Student: Which surface of the target does this nanobody cover? The target is a dinitrogenase iron-molybdenum cofactor biosynthesis protein from Thermodesulfobacteriota.

Target sequence: MATGPDAADPGIAHFPTPRRYTMRIAIASTDGKSVNEHFGRTLQFWIYDLGPDGVRFVAARPVTPLSTGDPHHPFDEGRFAGIAEAIEDCRRVYCARIGDRPAAELAARGIEVVVQPGPLPAAP

Starting nanobody: QVQLQESGGGLVQPGGSLRLSCIASGRGVSTYFMGWFRQVPGKERTFVSGISSDGSSTYYVNSVKGRFTISRDRAKNTVYLQMNSLKPEDTAVYYCAAVRFSRGIHYWGQGTQVTVSS

Co-folded model of the target and the binder:
Amino acid sequence: MATGPDAADPGIAHFPTPRRYTMRIAIASTDGKSVNEHFGRTLQFWIYDLGPDGVRFVAARPVTPLSTGDPHHPFDEGRFAGIAEAIEDCRRVYCARIGDRPAAELAARGIEVVVQPGPLPAAP
Amino acid sequence: QVQLQESGGGLVQPGGSLRLSCIASGRGVSTYFMGWFRQVPGKERTFVSGISSDGSSTYYVNSVKGRFTISRDRAKNTVYLQMNSLKPEDTAVYYCAAVRFSRGIHYWGQGTQVTVSS
């Protein structure tokens, strides 16, 4: 008879995400309820799984903002790398605005940029 | 507004080369980020390569790094994509694009077919 602690379920025996969610997305947002932030100024990215019926919340991931507010400050490769790491699992990033250099860097990493301020996306 | 015309597509064998050209015209065309995208039937158009307006920065997706080279001739308002060591997976319609990501504005050419087949 085993008297020690039982082999506890690690708590991650979850069935796969339903097929109705087709891609992971990141949202530049103040509150996760709409696309309302500049990519380079957002304090966090809100991560969702997006499918035909809309979004399912995954996480909020804090970042150091890319922009310092100084228009003459050169592109900060270290800050961008931190942001890219925080959203590396995302197929798309939604934001209200973005500069060309960060957008091209994301595109080269296979992350599609969508500039679409307003409600959260409803379908892929 | 910007108008774009691609050329240089064709049929080549694996390992072959092609050079795509994109002639751009319109107000302020020299100030645009220029890029190449490609599309396989039934799939979304995806980024391949891009070049900054002054030509100082170039961008490539990993699958084409070392094989494709983007360049631009600002005097001719022309962007080139030299494609070497072509693979069947590179088969697609290639589109030239003029982009201002900050405004969400893209101008597209009509596309040029690249087919890599033995």
């Amino acid at each position: 008879m085993a008297t020690g602690p039982d082999a506890a379920d690690p708590g991650i025996a979850h069935f796969p995400t339903p097929r109705r969610y087709t891609m992971r997305i990141a949202i530049a947002s103040t509150d996760g309820k709409s696309v309302n932030e500049h990519f380079g100024r957002t304090l966090q990215f809100w991560i969702y799984d997006l499918g035909p019926d809309g979004v399912r919340f995954v996480a909020a991931r804090p970042v150091t903002p890319l922009s310092t507010g100084d228009p003459h400050h050169p592109f900060d490769e270290g800050r961008f790398a931190g942001i890219a790491e925080a959203i590396e699992d995302c197929r798309r990033v939604y934001c209200a605005r973005i500069g060309d250099r960060p957008a091209a860097e994301l595109a080269a990493r296979g992350i599609e940029v969508v500039v679409q301020p307003g409600p959260l996306p409803a379908a892929p | 507004q910007v108008q774009l015309q691609e050329s240089g597509g064709g049929l080549v064998q694996p390992g072959g080369s092609l050079r795509l050209s994109c002639i751009a015209s319109g107000r302020g065309v020299s100030t645009y980020f220029m890029g190449w995208f490609r599309q396989v039937p039934g799939k979304e158009r995806t980024f391949v390569s891009g070049i900054s307006s002054d030509g100082s920065s170039t961008y490539y997706v990993n699958s084409v790094k070392g094989r494709f080279t983007i360049s631009r001739d600002r005097a001719k308002n022309t962007v080139y994509l030299q494609m070497n060591s072509l693979k069947p997976e590179d088969t697609a319609v290639y589109y030239c694009a003029a982009v201002r990501f900050s405004r969400g504005i893209h101008y597209w050419g009509q596309g040029t077919q690249v087919t890599v087949s033995s």

Tutor: It covers a helix running from D100 to A108, the loop just before it, and a charged strand patch at R92 and E112. The helix exposes alanines, small nonpolar residues that larger side chains can lie across. All structures and outcomes here are model predictions, so experiments might show something different. Numbering runs sequentially along each chain, with no antibody scheme. Each candidate is compared with the reference, the best design so far.

Student: The first candidate pairs Y59K with F101R. The binder's Y59, in CDR2, rests on target A104 and E105. Its F101, in CDR3, lies against target D100 and A103 and hydrogen-bonds to the backbone of D100. Would these swaps be expected to raise or lower binding?

Tutor: Lower it sharply, most likely. No reliable binding arrangement emerges. Flexible, charged chains probably cover the alanines less well than rings do, even with acids nearby, though neither swap can be blamed alone.

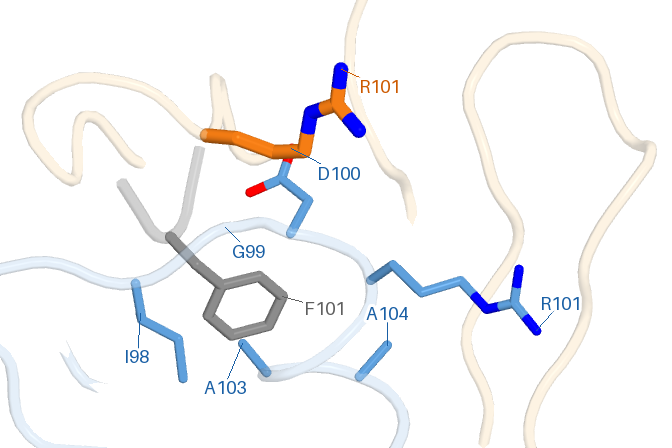
F101R overlaid on the reference pose near target D100, A103 and A104, with the old side chain gray, the new one orange and target residues blue, as in every close-up. In every panel, a dashed line is a polar contact in that particular model; the text goes by what most predictions agree on, which may be fewer bonds.

Student: Next come F33W and R100E. The binder's F33, in CDR1, sits against target A104, and its R100 grazes target D100. Is this variant likely to gain or lose affinity?

Tutor: Likely to lose a great deal, and its placement is uncertain. Tryptophan may be too bulky against the helix, or glutamate may be repelled by the target's aspartate.

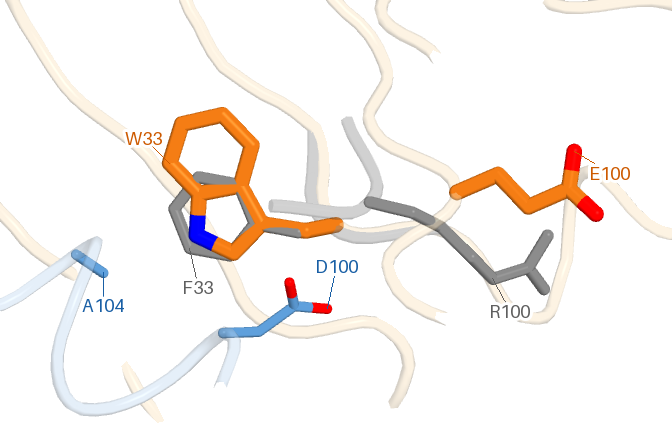
F33W and R100E overlaid on the reference pose, with target D100 and A104.

Student: The binder's S102 forms a backbone-to-backbone hydrogen bond with target I98. Does S102Y make it stickier?

Tutor: No, it is predicted to be far less sticky, with no dependable fit. Tyrosine has the same backbone groups, so perhaps this version of CDR3 has trouble accommodating the ring.

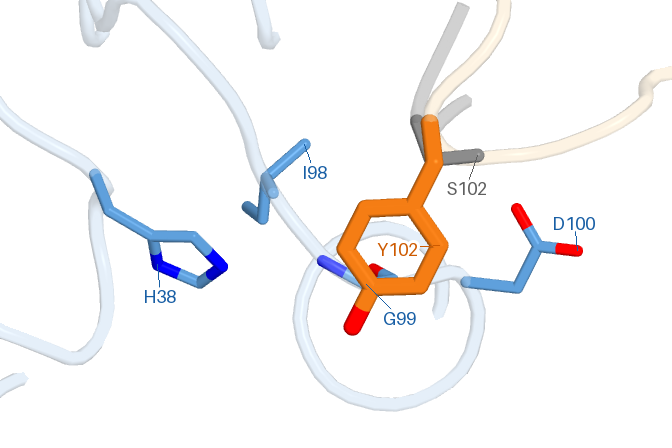
S102Y overlaid on the reference pose, with target H38, I98 and D100.

Student: The binder's V99, in CDR3, has no lasting contact with the target. Does V99P tend to improve or spoil binding?

Tutor: It tends to spoil it badly in the predictions, which settle on no clear complex. Proline restricts the backbone and lacks an amide hydrogen, so it may distort the loop.

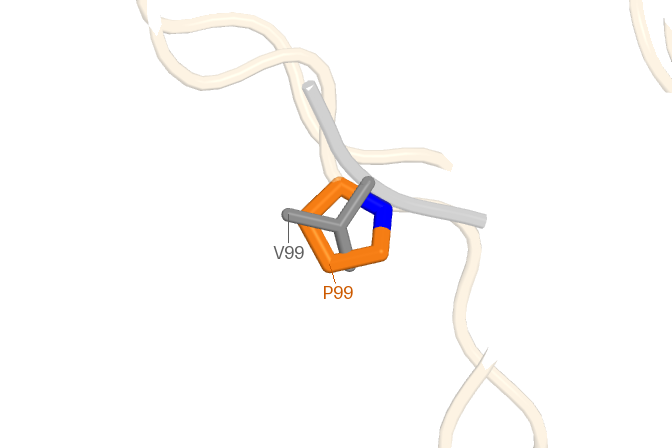
Close-up of V99P overlaid on the reference pose, with no target residue near enough to draw.

Student: Would V99Q, at that same noncontacting position, be expected to raise or lower binding?

Tutor: Lower it greatly, most likely, again without a trustworthy placement. Glutamine leaves the backbone free, which suggests the side chain matters too. Valine's nonpolar branches may support the loop from within.

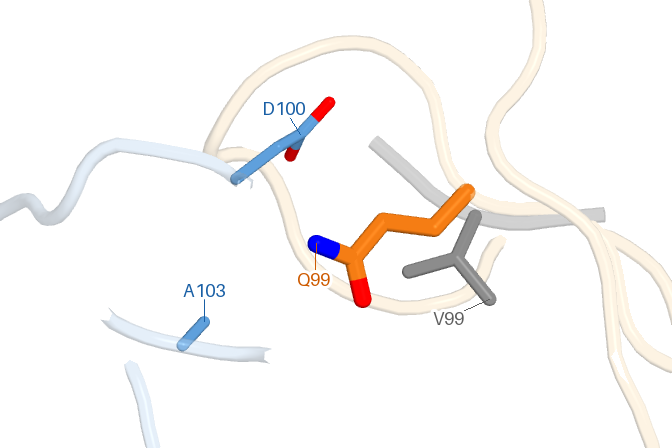
V99Q overlaid on the reference pose, with target D100 and A103.

Student: Now take Y59H with S102R. The binder's Y59 covers target A104 and E105, and its S102 bonds to the backbone of target I98. Is affinity likely to rise or fall?

Tutor: Likely to fall steeply, with the binder's position unresolved. Histidine offers the helix a smaller, more polar ring, while arginine adds positive charge near the target's R97. Either could be responsible.

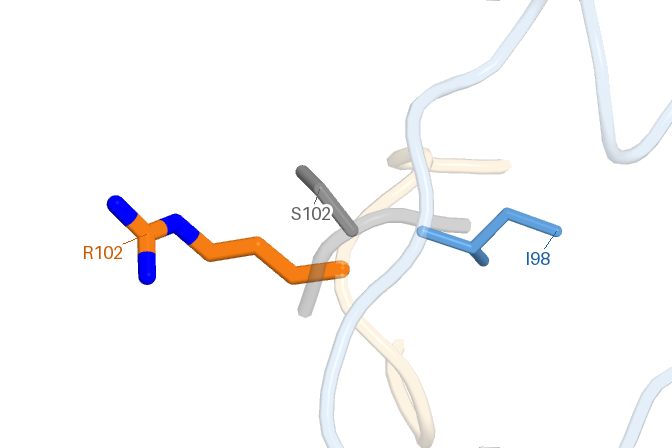
S102R overlaid on the reference pose, beside target I98.

Student: Do V99I and S102I together make the binder stickier? Its V99 stays off the target, while S102 has that bond to target I98.

Tutor: No, much less sticky by prediction, and no convincing complex forms. Isoleucine branches close to the backbone, which might hinder the bond at 102, but this pair cannot separate the two swaps.

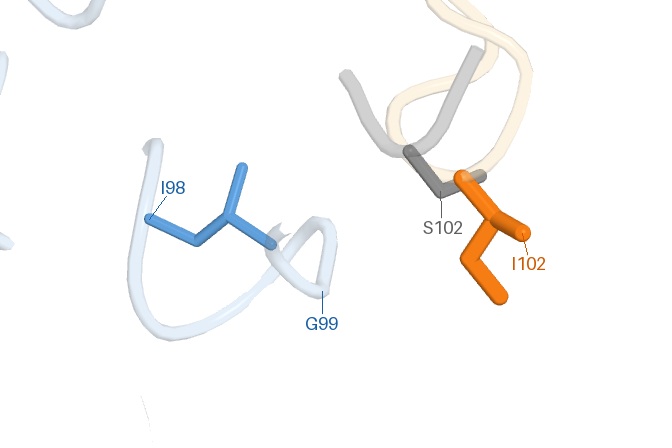
S102I overlaid on the reference pose, with target I98 and G99.

Student: V99T replaces the binder's noncontacting valine with a similar shape. Does that tend to improve or spoil binding?

Tutor: It tends to spoil predicted binding, though less severely than proline or glutamine. The placement is still unreliable. Threonine trades a methyl for a hydroxyl, so keeping the shape apparently cannot make up for added polarity.

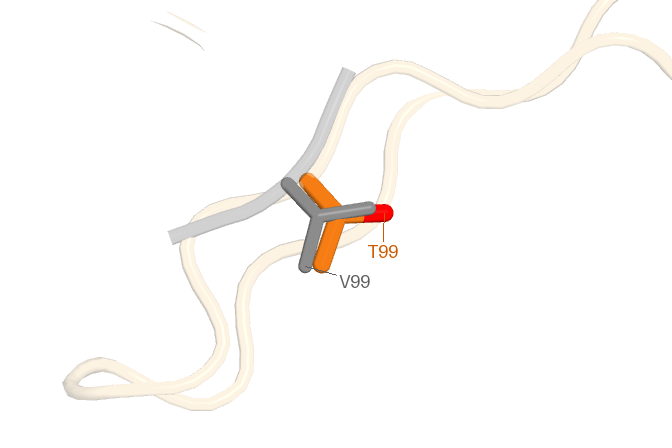
Close-up of V99T, with no target residue near enough to draw.

Student: What about V99I with R103E? Neither of these CDR3 residues touches the target consistently. Would binding be expected to go up or down?

Tutor: Up, most likely, and this candidate becomes the reference. Neither new residue makes steady contact, so the contacts do not explain the gain. Isoleucine may support the loop better, or glutamate may suit an arginine-bearing target surface. The credit belongs to the pair.

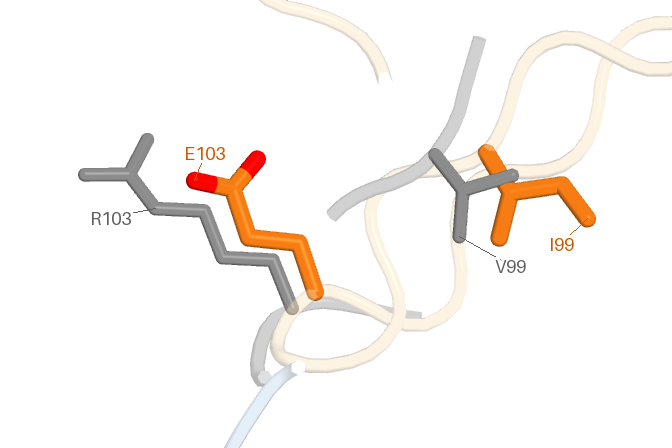
Close-up of V99I and R103E, with no target residue near enough to draw.

Student: With those carried forward, consider F101I. The binder's F101 lies on target D100 and A103 and bonds to the backbone of D100. Is it likely to gain or lose affinity?

Tutor: Likely to lose a lot, with no well-defined binding position. Isoleucine is also nonpolar, so the broad, flat ring seems to matter where the helix begins.

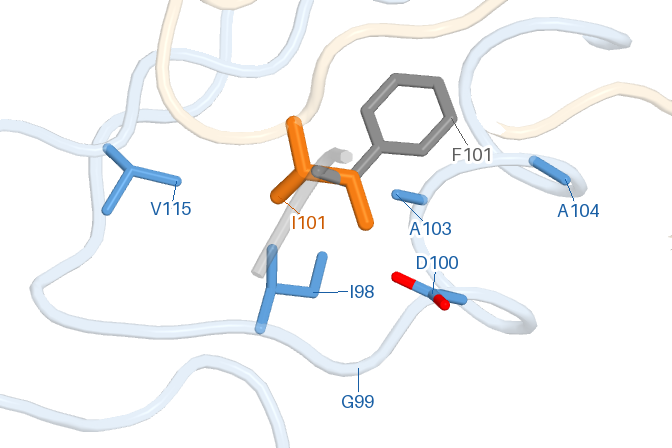
F101I with target I98, D100, A103 and V115.

Student: Does Y59R make the binder stickier? It replaces the tyrosine resting on target A104 and E105.

Tutor: No, the prediction is far less sticky, and the fit becomes uncertain. Arginine could in principle pair with target E105, but that apparently cannot replace a ring lying over the helix. The target's nearby R101 may also repel it.

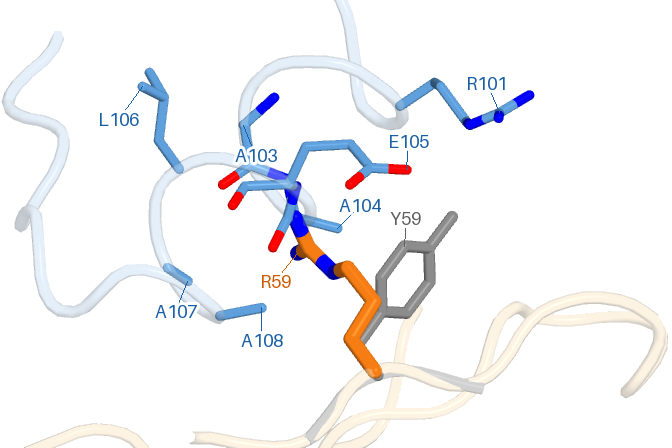
Y59R overlaid on the reference pose, with target R101, A104, E105 and A108.

Student: The binder's G28, in CDR1, makes no regular target contact. Does G28T tend to improve or spoil binding?

Tutor: It seems to do neither in the predictions, so the reference stands. Threonine also stays off the target, and the loop presumably has room for it.

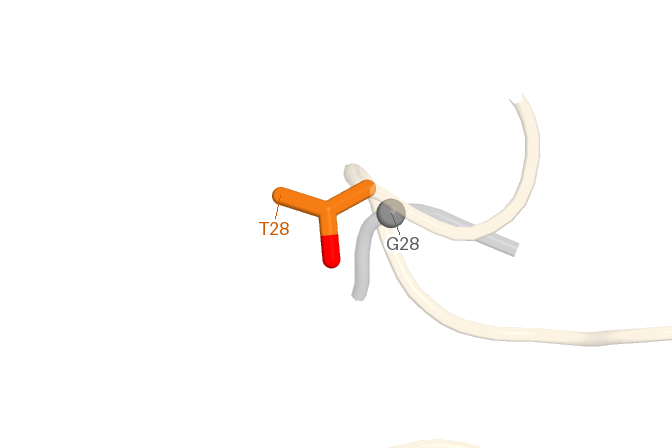
Close-up of G28T, with no target residue near enough to draw.

Student: In the current reference, the binder's S102 only brushes target I98 and D100. Would S102Y be expected to raise or lower binding here?

Tutor: Raise it, most likely, and it joins the reference. Y102 lies against target R97 and makes the backbone-to-backbone bond with I98. An aromatic ring suits arginine's long chain and flat, charged tip. The same swap fares badly in the starting design, so its value depends on V99I, R103E or both, perhaps through loop shape or charge.

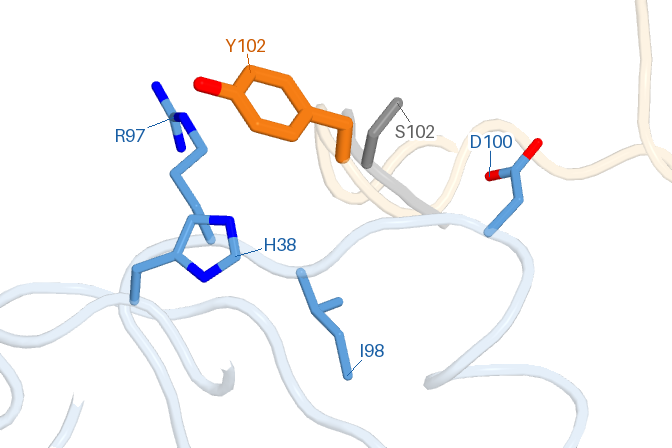
S102Y with target H38, R97, I98 and D100.

Student: The binder's T31, in CDR1, has no persistent target contact. Is T31S likely to gain or lose affinity?

Tutor: Likely neither; affinity probably holds, and the swap is not kept. Serine makes no steady contact either, so the missing methyl appears unimportant.

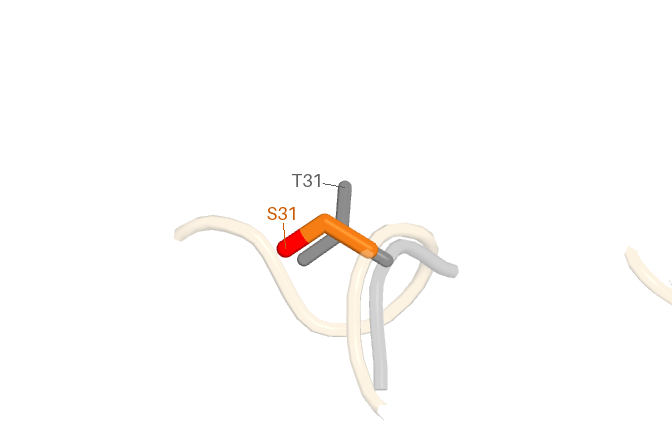
Close-up of T31S, with no target residue near enough to draw.

Student: Do Y59L and Y102N make the binder stickier? Its Y59 rests on target A104 and E105, while Y102 lies on target R97 and bonds to I98.

Tutor: No, it comes out far less sticky in the model. L59 touches target R101, A104 and E105, and N102 touches R97 and I98, bonding to the latter's backbone. Elsewhere, the binder's E44 loses its salt bridge to target R92 and moves away from the like charge of E112. Its F101 also loses the bond to target D100. Removing both rings may shift the whole binder, even though local contacts survive.

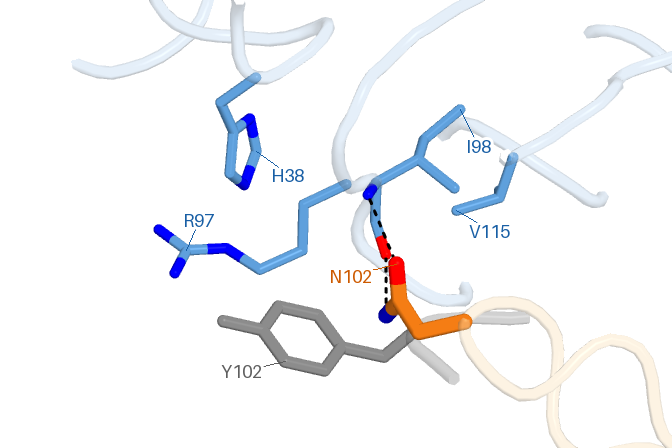
Y102N with target H38, R97, I98 and V115.

Student: The binder's S56, in CDR2, does not steadily touch the target. Does S56G tend to improve or spoil binding?

Tutor: Neither, by prediction, and serine stays. Glycine also makes no lasting contact, and any added flexibility seems harmless here.

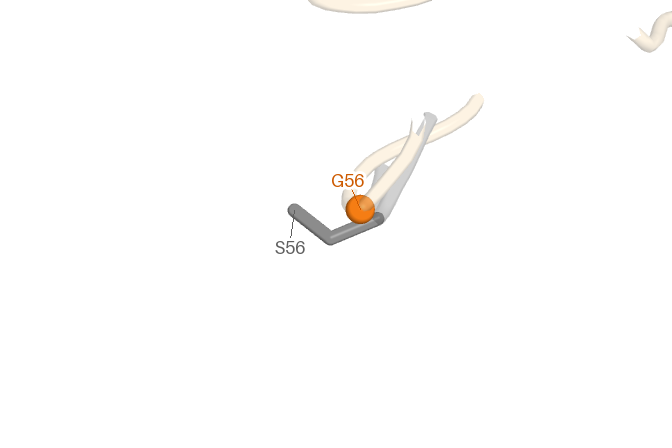
Close-up of S56G, with no target residue near enough to draw.

Student: Take Y102F with G104L. The binder's Y102 contacts target R97 and I98, and its G104 just reaches target V115. Would these be expected to raise or lower binding?

Tutor: Lower it drastically, most likely, leaving no credible placement. Phenylalanine keeps the ring, so I suspect leucine crowds the target's strand or disrupts a turn that needs glycine. The lost hydroxyl could also matter.

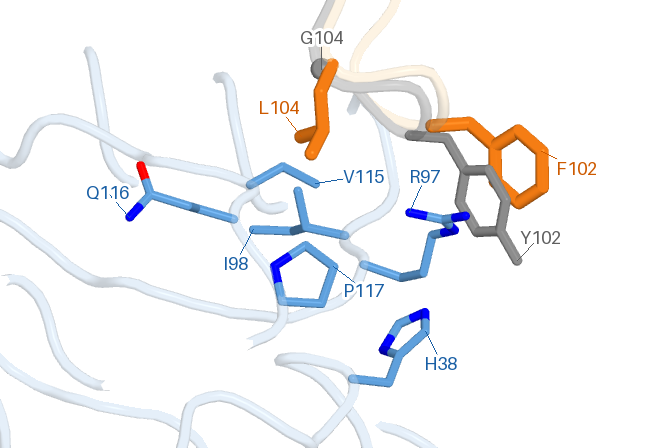
Y102F and G104L overlaid on the reference pose, with target R97, I98 and V115.

Student: The binder's H106, late in CDR3, has no sustained target contact. Is H106Y likely to gain or lose affinity?

Tutor: Likely to gain, making this the new reference. Y106 lightly touches target V113, while the binder's F101 loses its bond to the backbone of target D100. The larger ring may cover the strand's edge or steady the loop, but so light a contact hardly explains the gain.

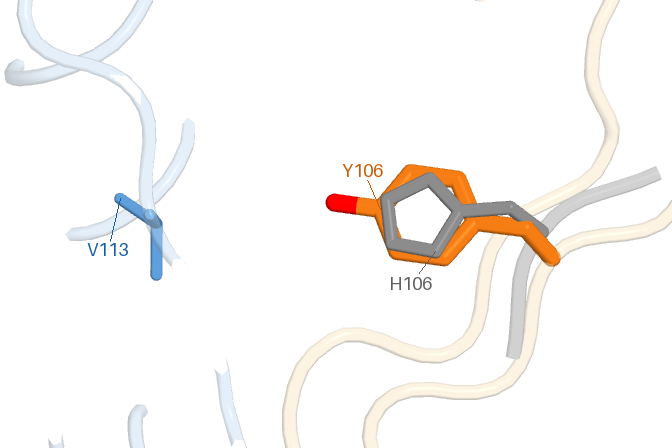
H106Y with target V113.

Student: Which design is best overall?

Tutor: That one, carrying V99I, S102Y, R103E and H106Y. It is predicted to bind far better than the start, with a confidently modelled interface.

Final sequence: QVQLQESGGGLVQPGGSLRLSCIASGRGVSTYFMGWFRQVPGKERTFVSGISSDGSSTYYVNSVKGRFTISRDRAKNTVYLQMNSLKPEDTAVYYCAAIRFYEGIYYWGQGTQVTVSS

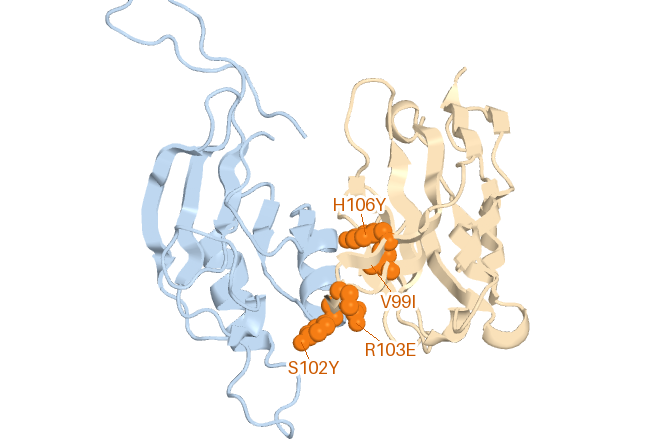
The final complex, with the target pale blue, the binder pale orange and side chains that differ from the start as orange spheres.

Student: So what does this target want from a binder?

Tutor: The predictions favor rings over its alanine-rich helix: binder F33 on target A104, Y59 on A104 and E105, and F101 on D100 and A103. The binder's framework adds F47 on target A107 and A108, V61 on A108, and E44 in salt bridges with R91 and R92, although those positions are never varied.

In CDR3, they favor nonpolar I99 together with acidic E103, and in that setting Y102 against target R97, with its backbone bonded to I98. Tyrosine is also preferred to histidine at binder position 106. The swaps at 28, 31 and 56 make little difference.

They argue against trading the binder's rings at 59 and 101 for charged or aliphatic chains, and against proline or polar residues at 99. Added bulk at 33 or 104 and an acid at 100 also look risky, though that evidence comes only from paired swaps.